# Substitutions in a minibinder against a Cedecea helix-turn-helix protein

The target is a helix-turn-helix domain-containing protein from uncultured Cedecea sp.

Target sequence: MNDRQIIDDRLNMLMSSYFKSKRLERGLTGKQMGKLLCVSQQQISRYERGETVIPLSFMVFFLNSYAFNLNDFFDYISNGIAARYNLEVDDDYPCLNTGLPPYARM

Starting binder: PEGLSEEEKIARILVDAKAGNKEVFQAVLIVYLEKGSYDSLIVAFVETVEAKGGTKEKAIAFLEKAGVSKEEALEILEKHKKENQ

The predicted pose of the binder on its target:
Amino acid sequence: MNDRQIIDDRLNMLMSSYFKSKRLERGLTGKQMGKLLCVSQQQISRYERGETVIPLSFMVFFLNSYAFNLNDFFDYISNGIAARYNLEVDDDYPCLNTGLPPYARM
Amino acid sequence: PEGLSEEEKIARILVDAKAGNKEVFQAVLIVYLEKGSYDSLIVAFVETVEAKGGTKEKAIAFLEKAGVSKEEALEILEKHKKENQ
């Protein structure tokens, strides 16, 4: 049994919502987005309704093509996961940071 | 112990990795979106931490806080190592 389906569905919903929101922010029609990604406007509609999974490469290509900040996309995903699972964001993870030399900190 | 589902562990890893290091989070998220497996997420996390100058032991300690037992993490890593031999 695939017990990951809820997280996968949540990720897809977050991707779909962000994709549509950013398309609308740039004033792009589904037809114009389809031309950008070489798919039909019906396929764009399916992506935006969450009926099919948007390939990450399509998302990144679109966001970069229209000068969106990819960090904002990743923040949106993280916040959406945290909200779905009632997770507190803890900004002190010594096991990831304290074992690195200062010049290798990320 | 936690008794968390794989889904809950995945969610915790992704959120907590973001809080700890954005580059680790992004690398791990990309692998999860491409591979779609719990095992691949665990391997990607440990390998990315090591590539950024961390240790396997520290990566496993992080995974323990996210609900992945040390035994579970080591089993997944050993299985992965055998598959690449």

All structures and effects described here are computed predictions, not measurements, and real binding may differ.

## 1. F25L

F25L against the template, the best design so far: a large predicted advantage to the template. In binder helix 2, F25 rests against target F74 and S78. With leucine there, the model cannot place the binder reliably. Leucine is still hydrophobic, so the likely loss is the ring itself, whose broad, flat face suits an aromatic neighbour like F74.

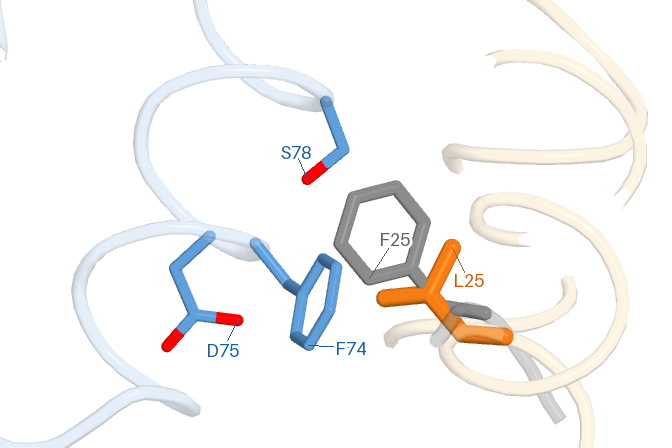
F25L beside target F74, D75 and S78, with the old side chain in gray, the new one in orange and target residues in blue. Dashes in these pictures mark polar contacts in a single prediction; the description keeps to bonds found in a majority of the models.

## 2. D16I

The prediction places D16I level with the template, which stays. D16, in binder helix 1, lies against target Y93 and hydrogen-bonds to it. Isoleucine cannot make that bond and only grazes target L96, while binder V15 loses touch with target I81. Since these losses carry no evident cost, I take the bond to Y93 to be dispensable.

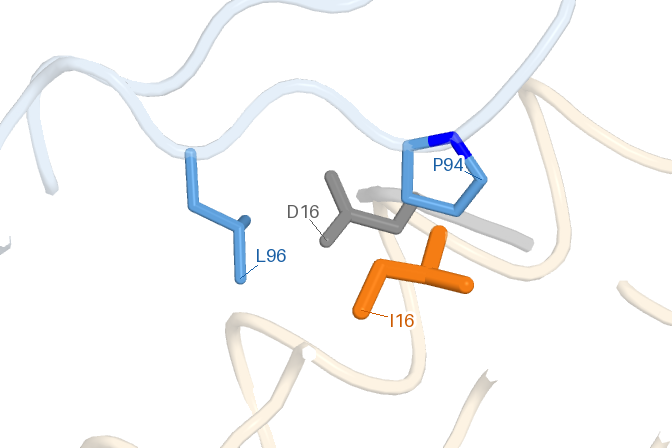
D16I near target P94 and L96, with the old binder laid onto the new pose.

## 3. I10W

Modelled engagement of the target falls sharply with I10W, so the mutant is dropped. I10 in binder helix 1 sits against target R4 and I7, where a compact aliphatic group can meet both the arginine's stem and the other isoleucine. The mutant has no dependable docking arrangement. Most likely the indole is too bulky for this spot.

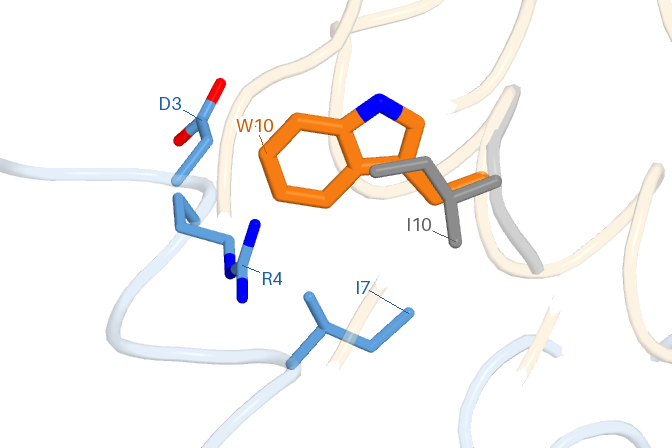
I10W with target D3, R4 and I7.

## 4. L33E

L33E is probably indistinguishable from the template in predicted binding, and is not kept. L33 in binder helix 2 touches target L11 and L56. Glutamate gives up L11 but stays against L56 and hydrogen-bonds to its backbone.

The binder also shifts. Its E7 gains contact with target R4 and bonds to the backbone of target I6 and I7, while its Q26 loses a bond to target N71 and its L29 leaves target F74 and I77. The tie looks like an exchange of contacts across the interface.

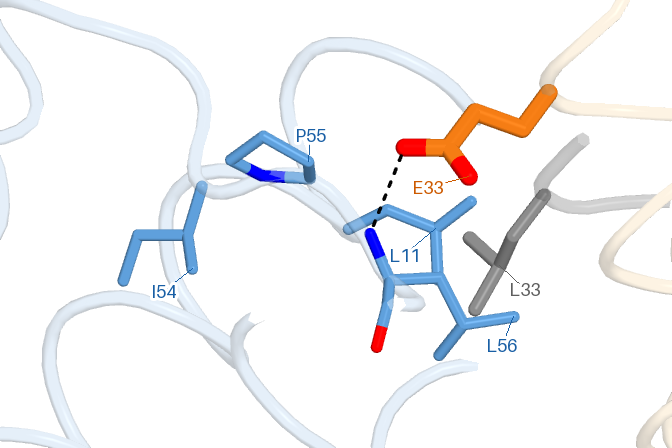
L33E among target L11, I54, P55 and L56.

## 5. E6L

Between E6L and the template, the prediction strongly favors the template. E6, in binder helix 1, lies against target D3, an apparently awkward pairing of like charges. Leucine removes that pairing, yet no convincing complex emerges. The starting contacts do not explain this, though a greasy side chain may be poorly suited to the charged surroundings of target D3 and R4.

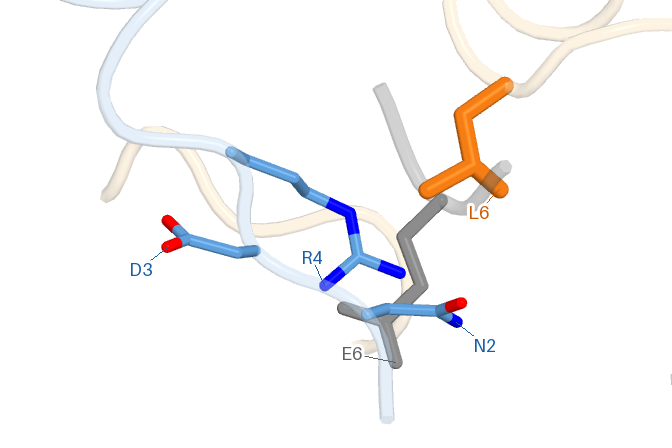
E6L next to target N2, D3 and R4.

## 6. R12Q

R12Q ranks alongside the template in the calculation and is set aside. R12 in binder helix 1 leans on target L87, and glutamine does the same. The contact presumably needs only the aliphatic stem that both residues offer, with little role for the positive charge. Elsewhere, binder Y32 loses its hydrogen bond to target R4 without apparent penalty.

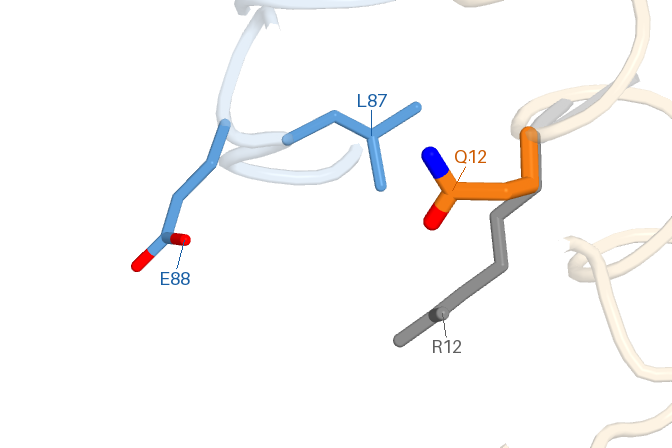
R12Q beside target L87 and E88.

## 7. E23W

Predicted engagement weakens with E23W, and the template stands. Neither glutamate nor tryptophan at this position in binder helix 2 makes a lasting contact with the target. The bond from binder Y32 to target R4 disappears, but it also did so in R12Q at no cost. The contacts therefore leave this decline unexplained.

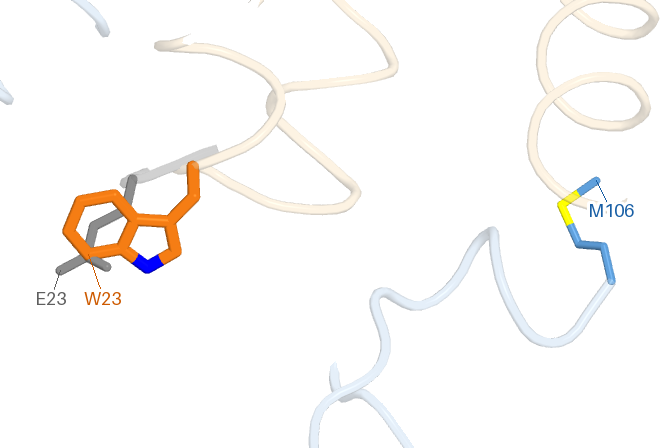
E23W with target M106.

## 8. K18H

K18H is predicted to bind far more tightly than the template, and becomes the new template. K18 in binder helix 1 lies across target D75 and S78, forming a salt bridge with D75. Histidine keeps contact with both and hydrogen-bonds to each. My reading is that a short, fairly rigid ring able to donate and accept bonds fits this polar pair better than a flexible lysine does.

Further off, binder L33 picks up target M15, binder L29 loses target I77, and the bond from binder Y32 to target R4 is lost.

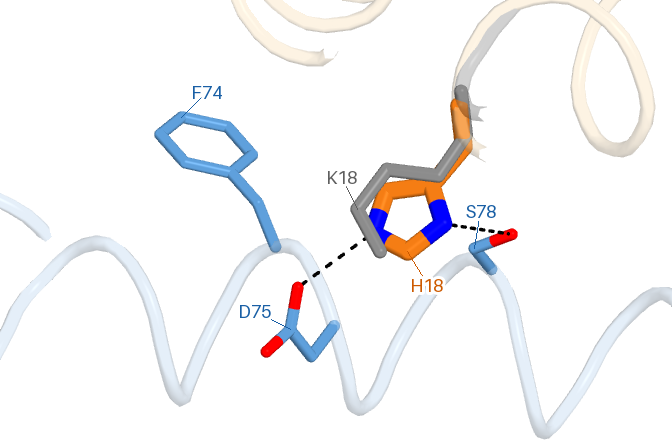
K18H against target F74, D75 and S78.

## 9. E2S

E2S against the K18H template is a predicted tie, so it is not carried forward. Position 2 is in the loop at the binder's N terminus, and neither residue there holds a steady contact with the target. Removing a charge this far outside the interface seems to matter little.

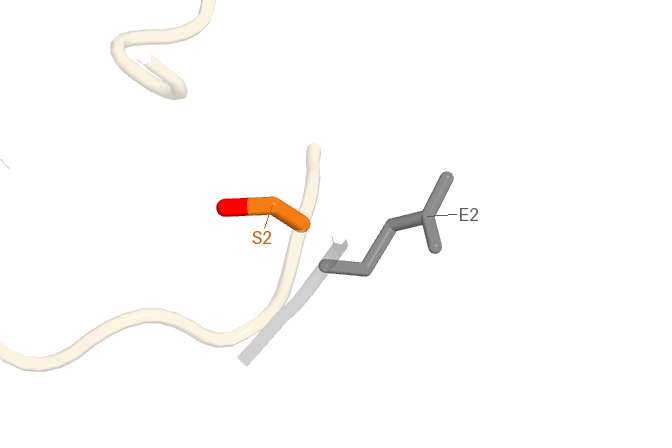
E2S, with no target residue close enough to be drawn.

## 10. A11F

The model puts A11F far below the template, which is retained. A11 in binder helix 1 sits against target Y85. The mutant docks differently, with its phenylalanine among target L11, M15, L56, F73 and F74. That hydrophobic cluster looks attractive, but the binder abandons its original pose in reaching it. I infer that the close approach to Y85 leaves room only for a small side chain.

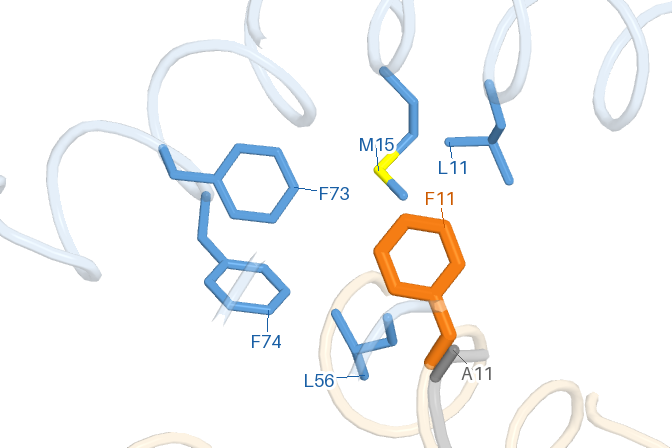
A11F with target L11, M15, L56, F73 and F74, the old binder laid onto the new pose.

## 11. K52S

Computed engagement is essentially unchanged by K52S, and the template is kept. K52, in binder helix 3, only brushes target T98. Serine settles against that threonine, and binder L29 regains target I77. Neither contact brings a clear benefit, which suggests that position 52 is peripheral and does not need its charge.

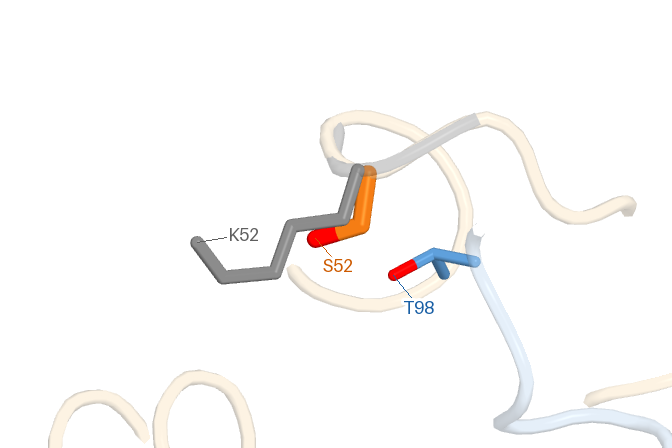
K52S beside target T98.

## 12. E7D

E7D is probably tighter than the template, according to the model, and is carried forward with K18H. In the template, E7 of binder helix 1 touches target I7 and Y85. Aspartate keeps those contacts, adds target D3, R4 and I6, and hydrogen-bonds to Y85 and the backbone of I7. Binder L33 loses target M15.

The charge is the same, so the gain probably comes from geometry. Being one methylene shorter, aspartate seems to hold its carboxylate where it can bridge the target's N-terminal helix and Y85.

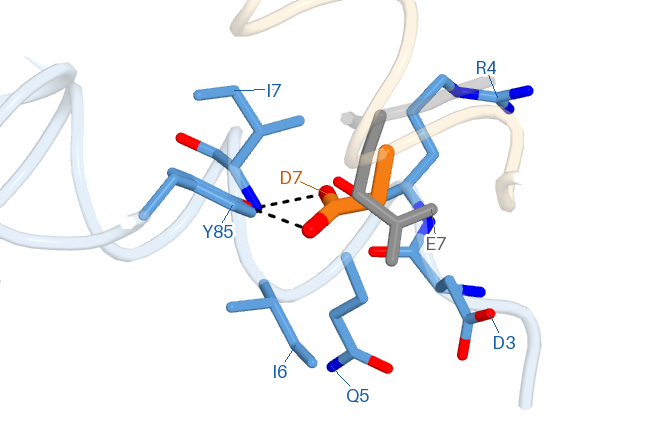
E7D among target D3, R4, Q5, I6, I7 and Y85.

## 13. G20K

G20K and the K18H+E7D template come out even in predicted binding, so the template remains. G20 in binder helix 1 scarcely reaches target L96, whereas lysine lies along both Y93 and L96. Binder A19 gains target V89, and binder F62 gains target P94. Binder K65 exchanges its salt bridge with target D90 for a backbone hydrogen bond to Y93. The lost bridge may offset the added packing, or this target loop may simply contribute little.

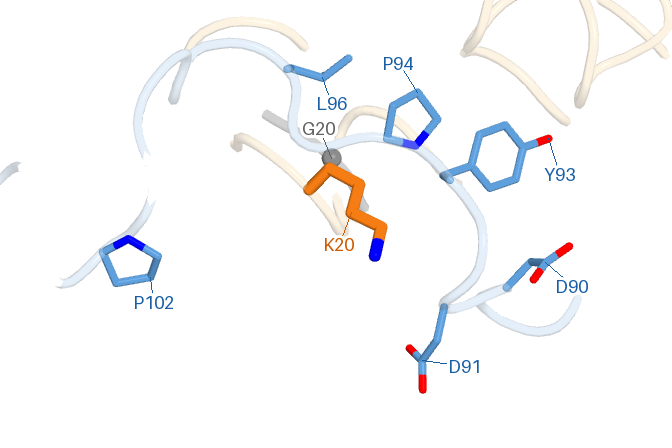
G20K near target D90, D91, Y93, P94, L96 and P102.

## 14. D16F

The calculation sets D16F on a par with the template, and it is not adopted. By now binder D16 makes only a glancing contact with target E88. Phenylalanine rests on target V89 and Y93, while binder A19 gains V89 and binder K65 gains P94. In exchange, binder I10 leaves target R4 and K65 loses its bridge to target D90. Aspartate, isoleucine and phenylalanine all fare alike, so position 16 appears to have little chemical preference.

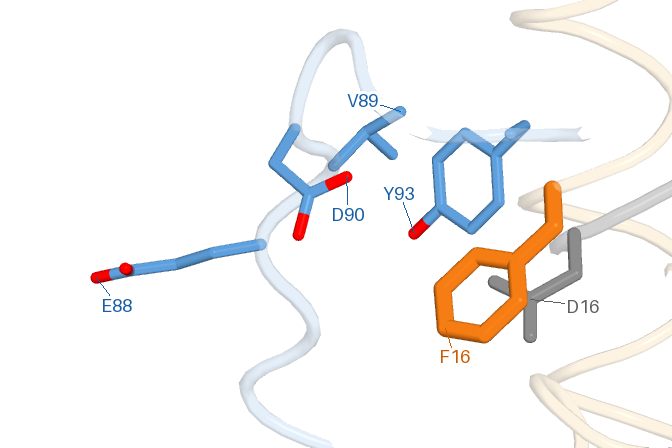
D16F beside target E88, V89, D90 and Y93.

## 15. K52L

Expected engagement holds steady with K52L, leaving the template in place. Here binder K52 just skims target L100, and leucine makes a fuller hydrophobic contact with it. Meanwhile, binder G36 loses its backbone hydrogen bond to target R4, and binder K65 its salt bridge with target D90. As with serine, closer contact with this target loop brings no net gain, consistent with a tolerant position at the rim.

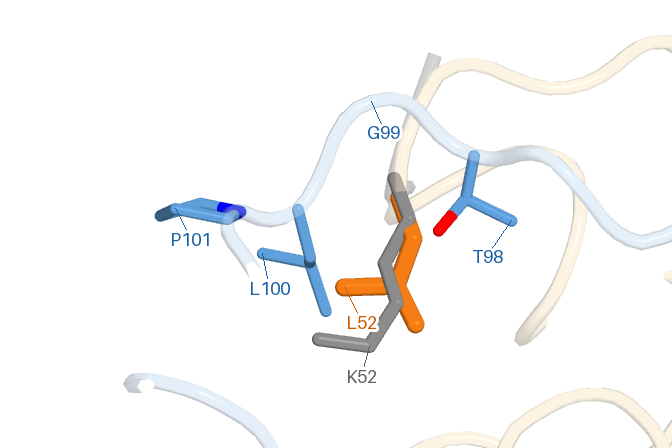
K52L with target T98, G99, L100 and P101.

## 16. L14F

In the model, L14F is probably no tighter or looser than the template, and is not retained. L14 in binder helix 1 lies against target I81. Phenylalanine preserves that contact, and binder F25 additionally reaches target I77. There is evidently room for a ring, but leucine seems to cover I81 well enough already.

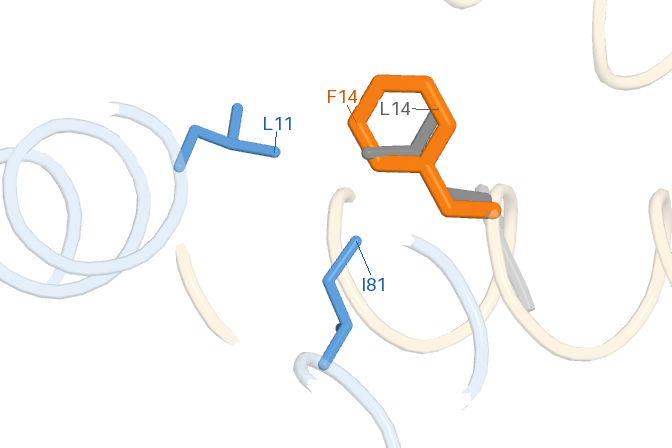
L14F beside target L11 and I81.

## The resulting design and what the target wants

The best design is K18H+E7D, which has a confidently modelled interface and is predicted to bind far better than the starting binder.

Final sequence: PEGLSEDEKIARILVDAHAGNKEVFQAVLIVYLEKGSYDSLIVAFVETVEAKGGTKEKAIAFLEKAGVSKEEALEILEKHKKENQ

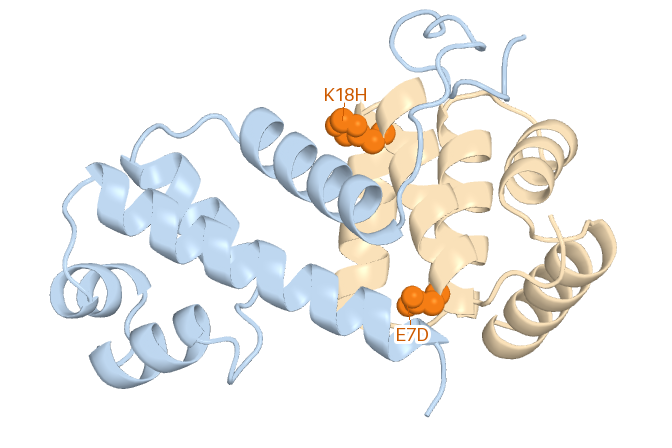
The whole final complex, with the target in pale blue, the binder in pale orange and side chains that differ from the start as orange spheres.

The predictions favor a binder whose first two helices cover the target's hydrophobic helical surface, with short polar side chains placed precisely around it. The largest gain comes from histidine at binder position 18, bonding to target D75 and S78. Aspartate at position 7 adds to it, bonding to target Y85 and the I7 backbone.

For the nonpolar contacts, they favor an aromatic ring at binder 25 against target F74, a compact aliphatic residue at 10 against target I7, and a small one at 11 against target Y85. Binder 14 takes leucine or phenylalanine against target I81. Glutamate is worth keeping at binder 6, where it forms a salt bridge with target R4 in the final model. Binder V15, Q26, L29, I30 and Y32 also line the interface, but their preferences are untested.

The changes to avoid are large aromatics at binder 10 and 11, leucine at 6 or 25 and, for less clear reasons, tryptophan at 23. Binder positions 2, 12, 16, 20, 33 and 52 tolerate the substitutions tried, and extra packing on the target's C-terminal loop brings no predicted gain.